# An antibody Fv against a putative acetyltransferase from Termititenax

Target, a putative acetyltransferase from Termititenax: MHKIITINNCTAGRVEYTIAADELQILDVYVQPEYRRQGLAENALRELFGENPRLNNAYLEVRVSNQAALNLYLKLGFTKTGLRKNYYSTPVEDAVLLRKELTRVV

Starting antibody Fv, numbered sequentially along each chain: VH: QVQLVQSGAEVKKPGSSVKVSCKASGGSISDIIISWVRQAPGQGLEWMGWIITNPSNTNYAQKFQGRVIITADESSNTAYMELNSLKSEDTAVYYCAKLPLSIFLNIDIDDDDDIEIWGQGTMVTVSS VL: DIVLTQTPLSLPVSLGDQASISCRSSQSLLDDDGNNSLHWYLQKPGQSPKLLIYKASERYSGVPDRFSGSGSGTDFTLKISRVEAEDLGVYFCSQINLSIKMTFGAGTKLELK

Co-folded model of the target and the binder:
Amino acid sequence: MHKIITINNCTAGRVEYTIAADELQILDVYVQPEYRRQGLAENALRELFGENPRLNNAYLEVRVSNQAALNLYLKLGFTKTGLRKNYYSTPVEDAVLLRKELTRVV
Amino acid sequence: QVQLVQSGAEVKKPGSSVKVSCKASGGSISDIIISWVRQAPGQGLEWMGWIITNPSNTNYAQKFQGRVIITADESSNTAYMELNSLKSEDTAVYYCAKLPLSIFLNIDIDDDDDIEIWGQGTMVTVSS
Amino acid sequence: DIVLTQTPLSLPVSLGDQASISCRSSQSLLDDDGNNSLHWYLQKPGQSPKLLIYKASERYSGVPDRFSGSGSGTDFTLKISRVEAEDLGVYFCSQINLSIKMTFGAGTKLELK
Repeated sequence: MHKIITINNCTAGRVEYTIAADELQILDVYVQPEYRRQGLAENALRELFGENPRLNNAYLEVRVSNQAALNLYLKLGFTKTGLRKNYYSTPVEDAVLLRKELTRVV
Repeated sequence: QVQLVQSGAEVKKPGSSVKVSCKASGGSISDIIISWVRQAPGQGLEWMGWIITNPSNTNYAQKFQGRVIITADESSNTAYMELNSLKSEDTAVYYCAKLPLSIFLNIDIDDDDDIEIWGQGTMVTVSS
Repeated sequence: DIVLTQTPLSLPVSLGDQASISCRSSQSLLDDDGNNSLHWYLQKPGQSPKLLIYKASERYSGVPDRFSGSGSGTDFTLKISRVEAEDLGVYFCSQINLSIKMTFGAGTKLELK
């Protein structure tokens, strides 16, 4: 599934994700270089959470070296749940496992 | 490079409040975790709390819960630590710090941008 | 809260000596990934603390290899193989993790005899 990131009706990036039961798995977040550092990824993820009010958790994996993504997800309320050794290839790298509890307002 | 510059020394009376500022330059406070640590004269280090900005996600040491308020203003790129109901025991140097993200996540990161930065410290003296 | 107990509180040395500082945690600091959330800092007079060792045994950037950390779970040790004048100051162990509250040991003053 995809959520397209737009600015002024132009495509600026995307969020790739799956939903299984009440669990959201974020697979990839991409913003084109010329649109980065404008909060577009953050806003798109907050919109995705708001559009899916029945979800309990969001999950993702991120390269340990990807400090920008780690900071973004921590800002969004994700917390570390584990580490997956040698998860990535080209180059080989560990993944940080992150989880956000999604709270539904009644 | 990222730098943290704190507000100047303050002299306060018991029962009053102090608000110490920590201005970041060379980077955004929304991209870092700011910790607050104090040190009484001749004493050890005490962690007070940390903040991740927007939405405010704070964690306070139990000793300071109910007396400390840690905030951040992204528009001024400044974090704040407010300590209420001051006592003579609150006389200390107050530091803000950006610690390496690898420490907070308990992971191995070999990243030149994952560096330790401390403010210069703010002396707060509480005396009658 | 996790309590960190350092011993000794004062460690007199001569230059060139080996120094050893102990830190004991009230709870295990070993996570499910096999990493220990125990860190070591040096504070020299009039300076802010400086990170030396993180995750019990990993040297921070620019830290000389005469510093080494060891231990797991509840018992940790910082060793200096050959003390130099620039190593004098107060050493703190610390537990730092987003999942729990951060704490510091009381400190160990490394000083000349």

All structures and changes in binding described here were computed, not measured in the lab.

## The CDR-H3 loop and its neighbors

Trial 1, the heavy-chain swap I109A in CDR-H3, was predicted to diminish binding relative to the starting design, which served as the first baseline. I109 had only grazed target V64, yet with alanine there the complex could not be modelled with confidence. So faint a contact hardly explained the result, and the larger side chain may instead have helped support the loop.

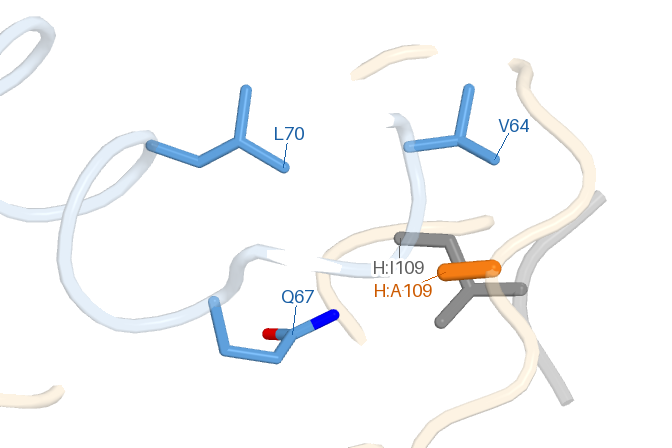
Heavy-chain I109A near target V64, Q67 and L70, with the old side chain in gray, the new one in orange and target residues in blue. Here and below, any dashes link polar atoms that lie close in one sampled model; the description keeps to bonds found in a majority of the models.

In trial 2, light-chain N35D was predicted to be neutral, and the baseline was kept. Neither asparagine nor aspartate at this CDR-L1 position engaged the target consistently, so the added charge had no evident partner. Elsewhere, heavy-chain L101 picked up a contact with target L74, to no apparent advantage.

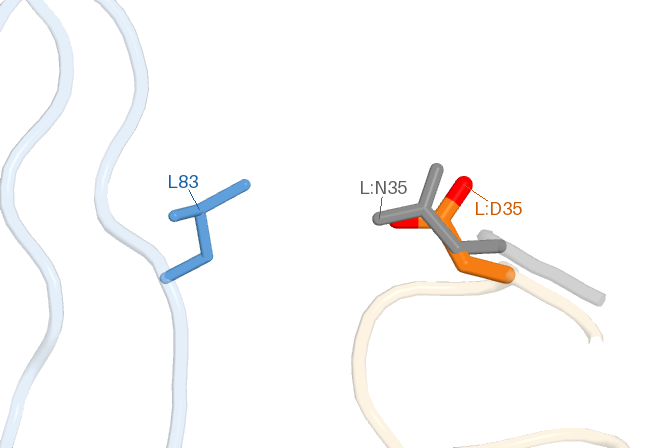
Light-chain N35D shown with target L83.

Trial 3 combined heavy-chain N54S and I107D, and scored below the baseline. N54, in CDR-H2, had lain at the fringe of target E42, R46 and K75, whereas I107, in CDR-H3, had nestled against V64, K80 and V96. The variant gave no reliable pose. Burying a carboxylate beside valines is costly, which made I107D the likelier cause, although the swaps were not separated.

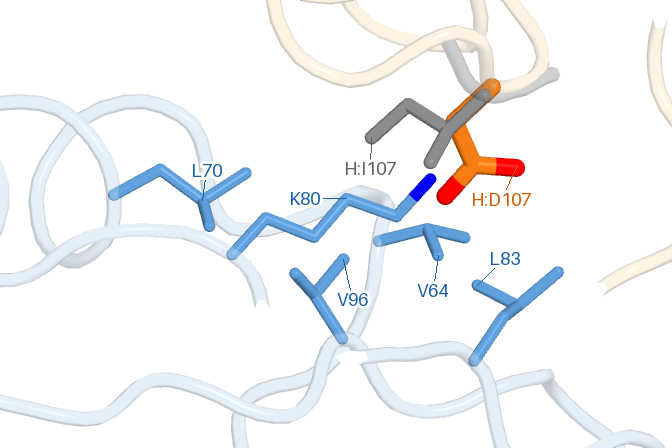
Heavy-chain I107D, laid onto the earlier design's pose, with target V64, L70, K80 and V96.

With heavy-chain D114E in trial 4, predicted binding was essentially unchanged. The longer CDR-H3 side chain rested against target Q67, which aspartate had only brushed, and heavy-chain F104 gained a contact with target L74. Meanwhile, light-chain D33 lost its hydrogen bond to the backbone of target L83, and light-chain L98 left L74. Gains and losses may have cancelled, and the swap was not retained.

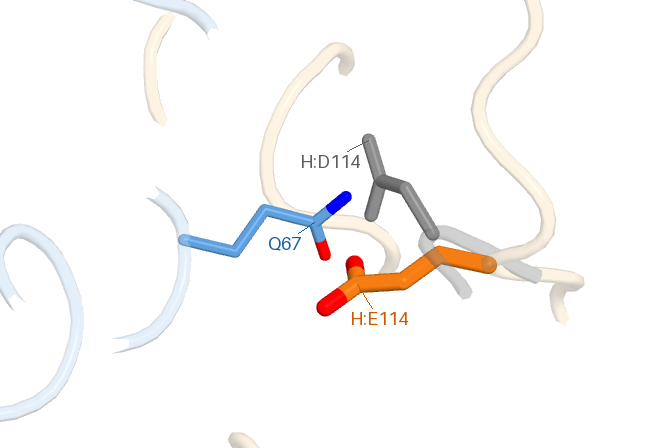
Heavy-chain D114E beside target Q67.

The heavy-chain pair I33W and D111L, in trial 5, was predicted to be deleterious. I33 of CDR-H1 had made glancing contact with target L74, as had D111 of CDR-H3 with S65 and Q67. No dependable complex emerged after the swaps. Tryptophan may have been too bulky for the space, or leucine ill suited to polar neighbors, but the trial could not distinguish these possibilities.

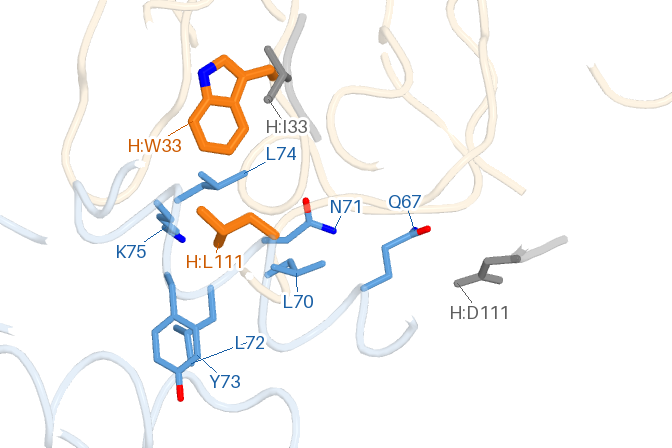
Heavy-chain I33W and D111L, laid onto the earlier design's pose, near target Q67, L70, N71 and L74.

Trial 6 introduced heavy-chain L105D and N106E, and predicted binding was reduced. In the baseline, L105 lay against target L70, L74 and K80, and both CDR-H3 residues formed backbone-mediated hydrogen bonds with K80. The variant's position on the target was uncertain. Although a nearby lysine might seem to invite acidic residues, much of this surface was nonpolar and probably offered little compensation for stripping water from a carboxylate.

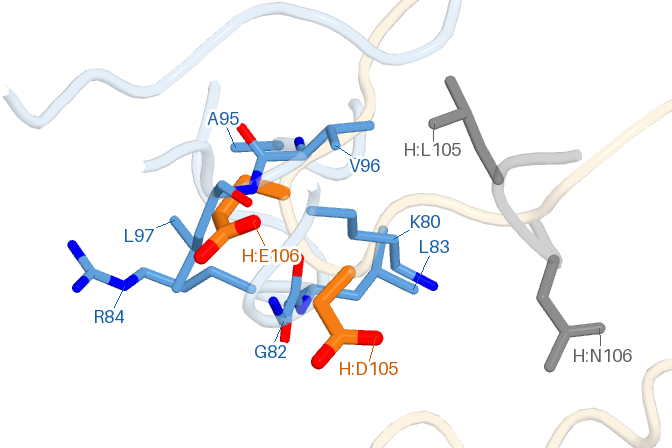
Heavy-chain L105D and N106E, laid onto the earlier design's pose, near target K80, L83 and V96.

In trial 7, heavy-chain D110K was predicted to boost binding, and the variant became the baseline. Neither residue at this CDR-H3 position touched the target steadily, and light-chain L98 lost its contact with target L74, so the contacts did not explain the gain. Position 110 began a run of aspartates, and reversing its charge may have eased repulsion within the loop.

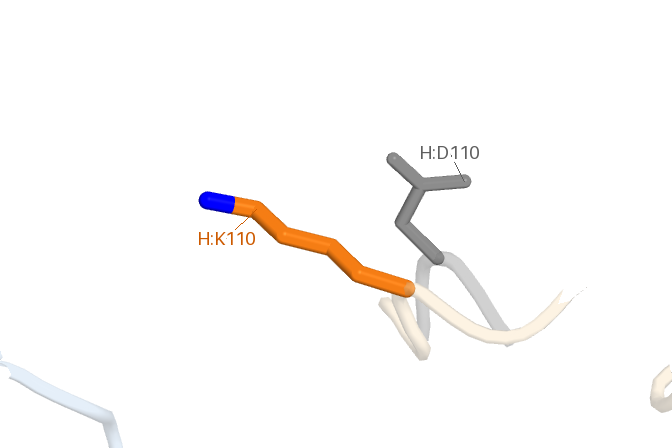
Heavy-chain D110K, with no target residue close enough to be drawn.

## The surface around target L74 and K80

Trial 8 paired light-chain N97D with L98Q, both in CDR-L3, and scored about level with the baseline. Position 97 made no lasting contact in either form, while glutamine gave up the contact that L98 now had with target K80. In the heavy chain, L101 gained contact with target L74, and K110 with V64 and S65, but hydrogen bonds from D31 to target N71 and from N57 to the L74 backbone disappeared. Neither swap was kept from this trial.

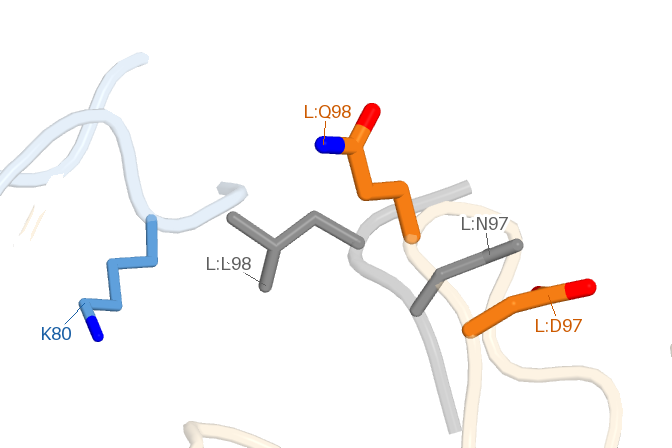
Light-chain N97D and L98Q shown with target K80.

Heavy-chain L105I, alone in trial 9, was predicted to diminish binding sharply. Leucine had fitted against target L70, L74 and K80 while holding a backbone hydrogen bond with K80, but its isomer yielded no trustworthy pose. Isoleucine is similarly hydrophobic and branches one carbon closer to the backbone. The site therefore appeared to select for shape as well as nonpolar character.

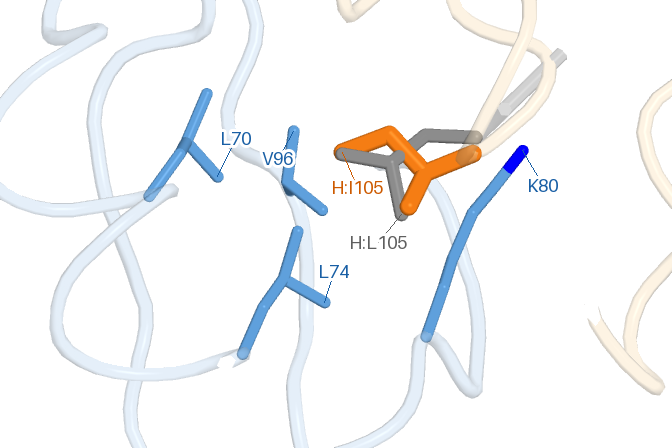
Heavy-chain L105I among target L70, L74, K80 and V96.

Trial 10 joined heavy-chain F104S to light-chain D31G and scored far below the baseline. The ring of F104, in CDR-H3, had leaned on target L74, and D31, in CDR-L1, had formed a salt bridge with target K80. Serine could not supply that nonpolar surface, nor glycine that charge, and the model no longer placed the antibody confidently. Either loss, or both, could have been responsible.

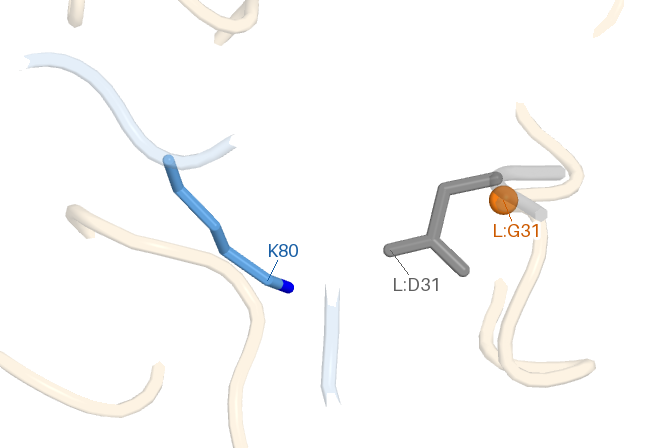
Light-chain D31G, laid onto the earlier design's pose, beside target K80.

For heavy-chain L105M with D114E, in trial 11, predicted binding was reduced. The swaps altered the leucine lodged against target L70, L74 and K80 and the aspartate skimming Q67, and left the pose unresolved. Because D114E alone had been neutral on the earlier baseline, suspicion fell mainly on methionine. Its flexible, unbranched chain may not have reproduced the fit of leucine.

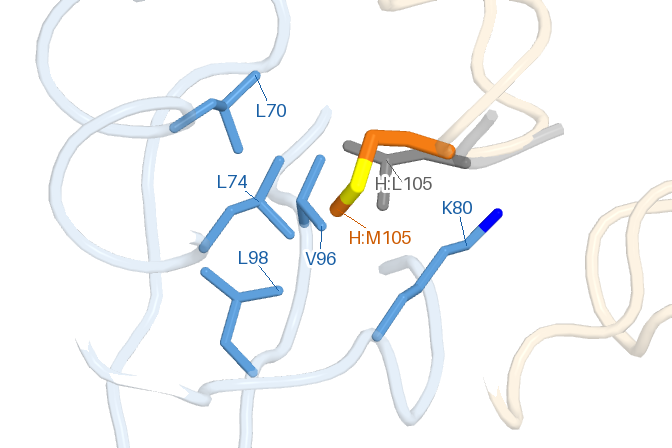
Heavy-chain L105M among target L70, L74, K80 and V96.

Trial 12, heavy-chain L105D together with light-chain D33F, was predicted to be strongly deleterious. D33, in CDR-L1, had formed a salt bridge with target K80, touched L83 and hydrogen-bonded to its backbone. A phenyl ring could provide neither polar interaction, while aspartate at heavy-chain 105 put a charge where leucine had met target L70 and L74. No credible pose was found, and the share of each swap remained unknown.

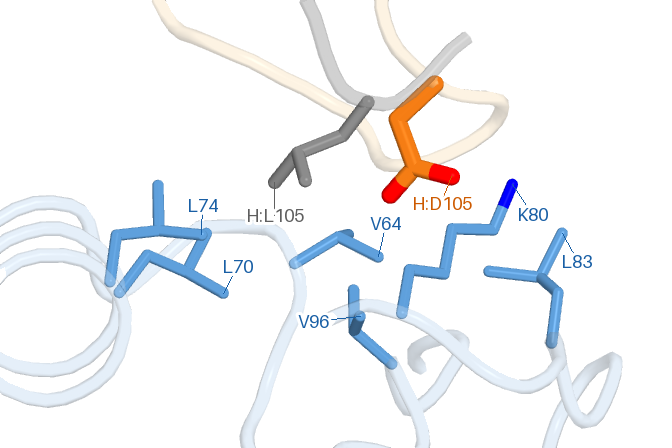
Heavy-chain L105D, laid onto the earlier design's pose, near target L70, L74 and K80.

In trial 13, heavy-chain L105I and D114Q together scored well below the baseline, by a large margin. The arrangement in which L105 met target L70, L74 and K80, and D114 lightly touched Q67, gave way to an uncertain complex. L105I alone had already produced a large predicted loss, so little could be learned about removing the charge at 114.

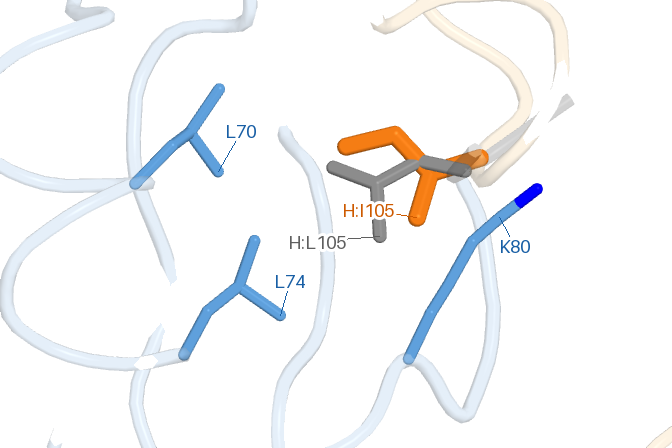
Heavy-chain L105I, laid onto the earlier design's pose, with target L70, L74 and K80.

Trial 14 brought in heavy-chain I107M and D114S, and predicted binding was greatly reduced. I107 had sat against target V64 and K80, with D114 only marginally in contact with Q67. The variant could not be positioned reliably. Since methionine is also nonpolar, this result and trial 3 suggested a preference for the compact, branched shape of isoleucine, though both trials included a second swap.

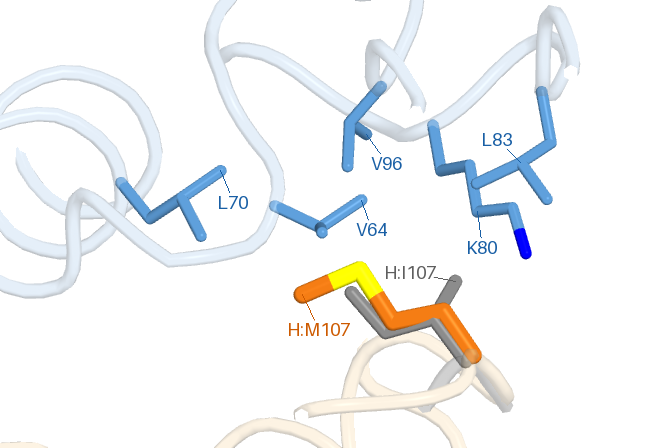
Heavy-chain I107M near target V64, L70, K80 and V96.

## The target's K80–L83 strand and Q67–K75 helix

The light-chain swaps D33E and L98Q in trial 15 were predicted to be beneficial, and both entered the baseline. Glutamate preserved the salt bridge with target K80 and both interactions with L83, and its longer side chain also reached G82. Q98 showed no steady contact where leucine had touched K80. Better reach along the strand was a plausible explanation, especially as L98Q had been part of a neutral pair in trial 8, but D33E was never tested alone.

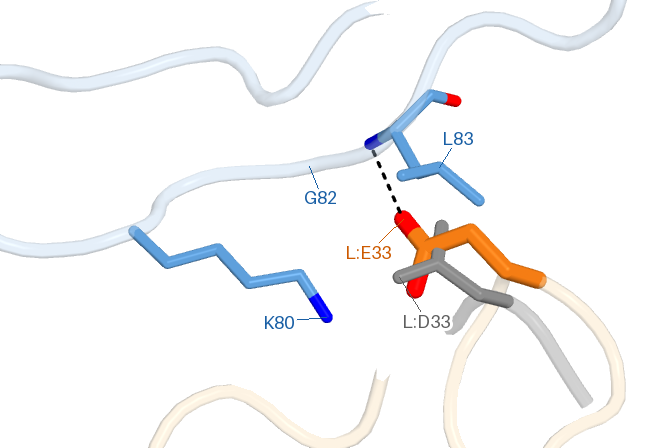
Light-chain D33E beside target K80, G82 and L83.

Trial 16 combined heavy-chain I29V and L101V, was predicted to boost binding greatly, and supplied the next baseline. Position 29, in CDR-H1, had no stable target contact before or after. In CDR-H3, V101 kept the contacts of leucine with target Q67 and L70 and added N71. Heavy-chain S30 gained a backbone hydrogen bond with target K75, and K110 settled against V64 and S65, while hydrogen bonds from heavy-chain D31 to target N71 and from D111 to Q67 were lost. The smaller side chains may have let the loops sit more snugly on the helix, although neither swap could be credited separately.

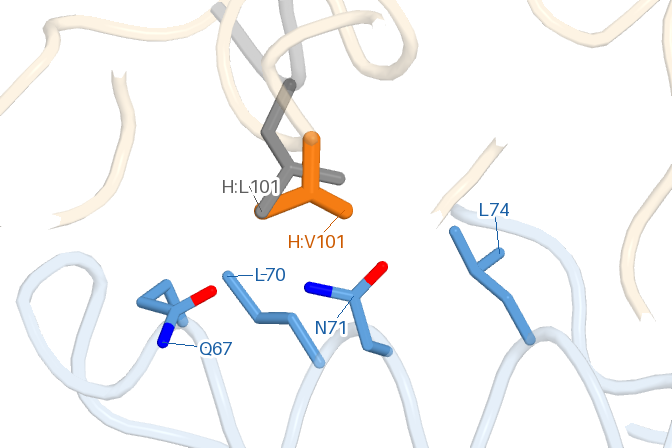
Heavy-chain L101V beside target Q67, L70, N71 and L74.

With light-chain E33Q in trial 17, predicted binding was sharply reduced, and the baseline stood. Glutamine still lay against target G82 and L83 but lost the salt bridge with K80, and a new backbone hydrogen bond between heavy-chain D114 and target Q67 did not compensate. Glutamine and glutamate are nearly identical in size, so this single swap pointed to the negative charge as the important feature.

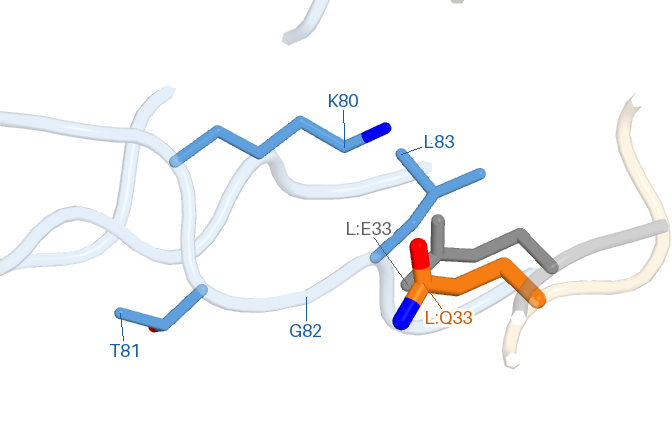
Light-chain E33Q beside target K80, T81, G82 and L83.

## What the target favored

The best design came from trial 16 and carried heavy-chain I29V, L101V and D110K with light-chain D33E and L98Q. It scored far above the starting design, and its interface was predicted with moderate confidence.

Final design: VH: QVQLVQSGAEVKKPGSSVKVSCKASGGSVSDIIISWVRQAPGQGLEWMGWIITNPSNTNYAQKFQGRVIITADESSNTAYMELNSLKSEDTAVYYCAKLPVSIFLNIDIKDDDDIEIWGQGTMVTVSS VL: DIVLTQTPLSLPVSLGDQASISCRSSQSLLDDEGNNSLHWYLQKPGQSPKLLIYKASERYSGVPDRFSGSGSGTDFTLKISRVEAEDLGVYFCSQINQSIKMTFGAGTKLELK

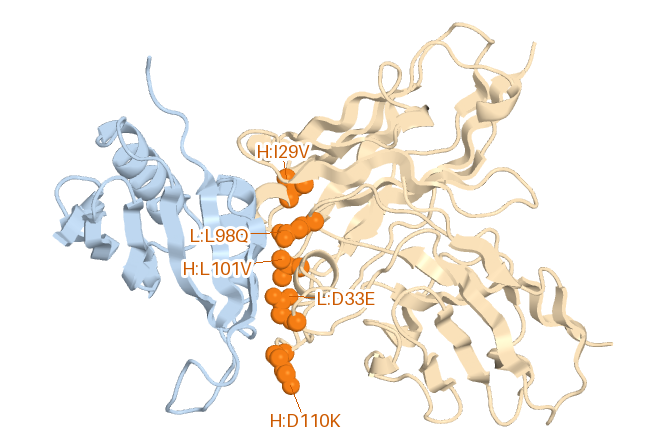
The whole final complex, with the target in pale blue, the binder in pale orange and side chains that differ from the start as orange spheres.

The predictions favored closely fitted nonpolar side chains over target V64, L70 and L74. Leucine at heavy-chain 105 had the strongest support, since every variant carrying isoleucine, methionine or aspartate there fared worse. Heavy-chain F104 and I107 flanked it, and I52 covered target L74 and K75, though none was tested alone. Isoleucine was preferred to alanine at heavy-chain 109, and valines at 29 and 101 were favored as a pair.

At target K80, the predictions favored acidic partners, with light-chain D31 and E33 both forming salt bridges and the evidence clearest for the charge at 33. In the final model, light-chain Q98 also touched K80 and hydrogen-bonded to its backbone, while heavy-chain D31 paired with target R37. Acidity was not preferred everywhere, as lysine scored above aspartate at heavy-chain 110.

The changes to avoid, by these predictions, were placing charge on the nonpolar patch, neutralizing the partners of K80, and treating hydrophobic residues of similar size as interchangeable at heavy-chain 105.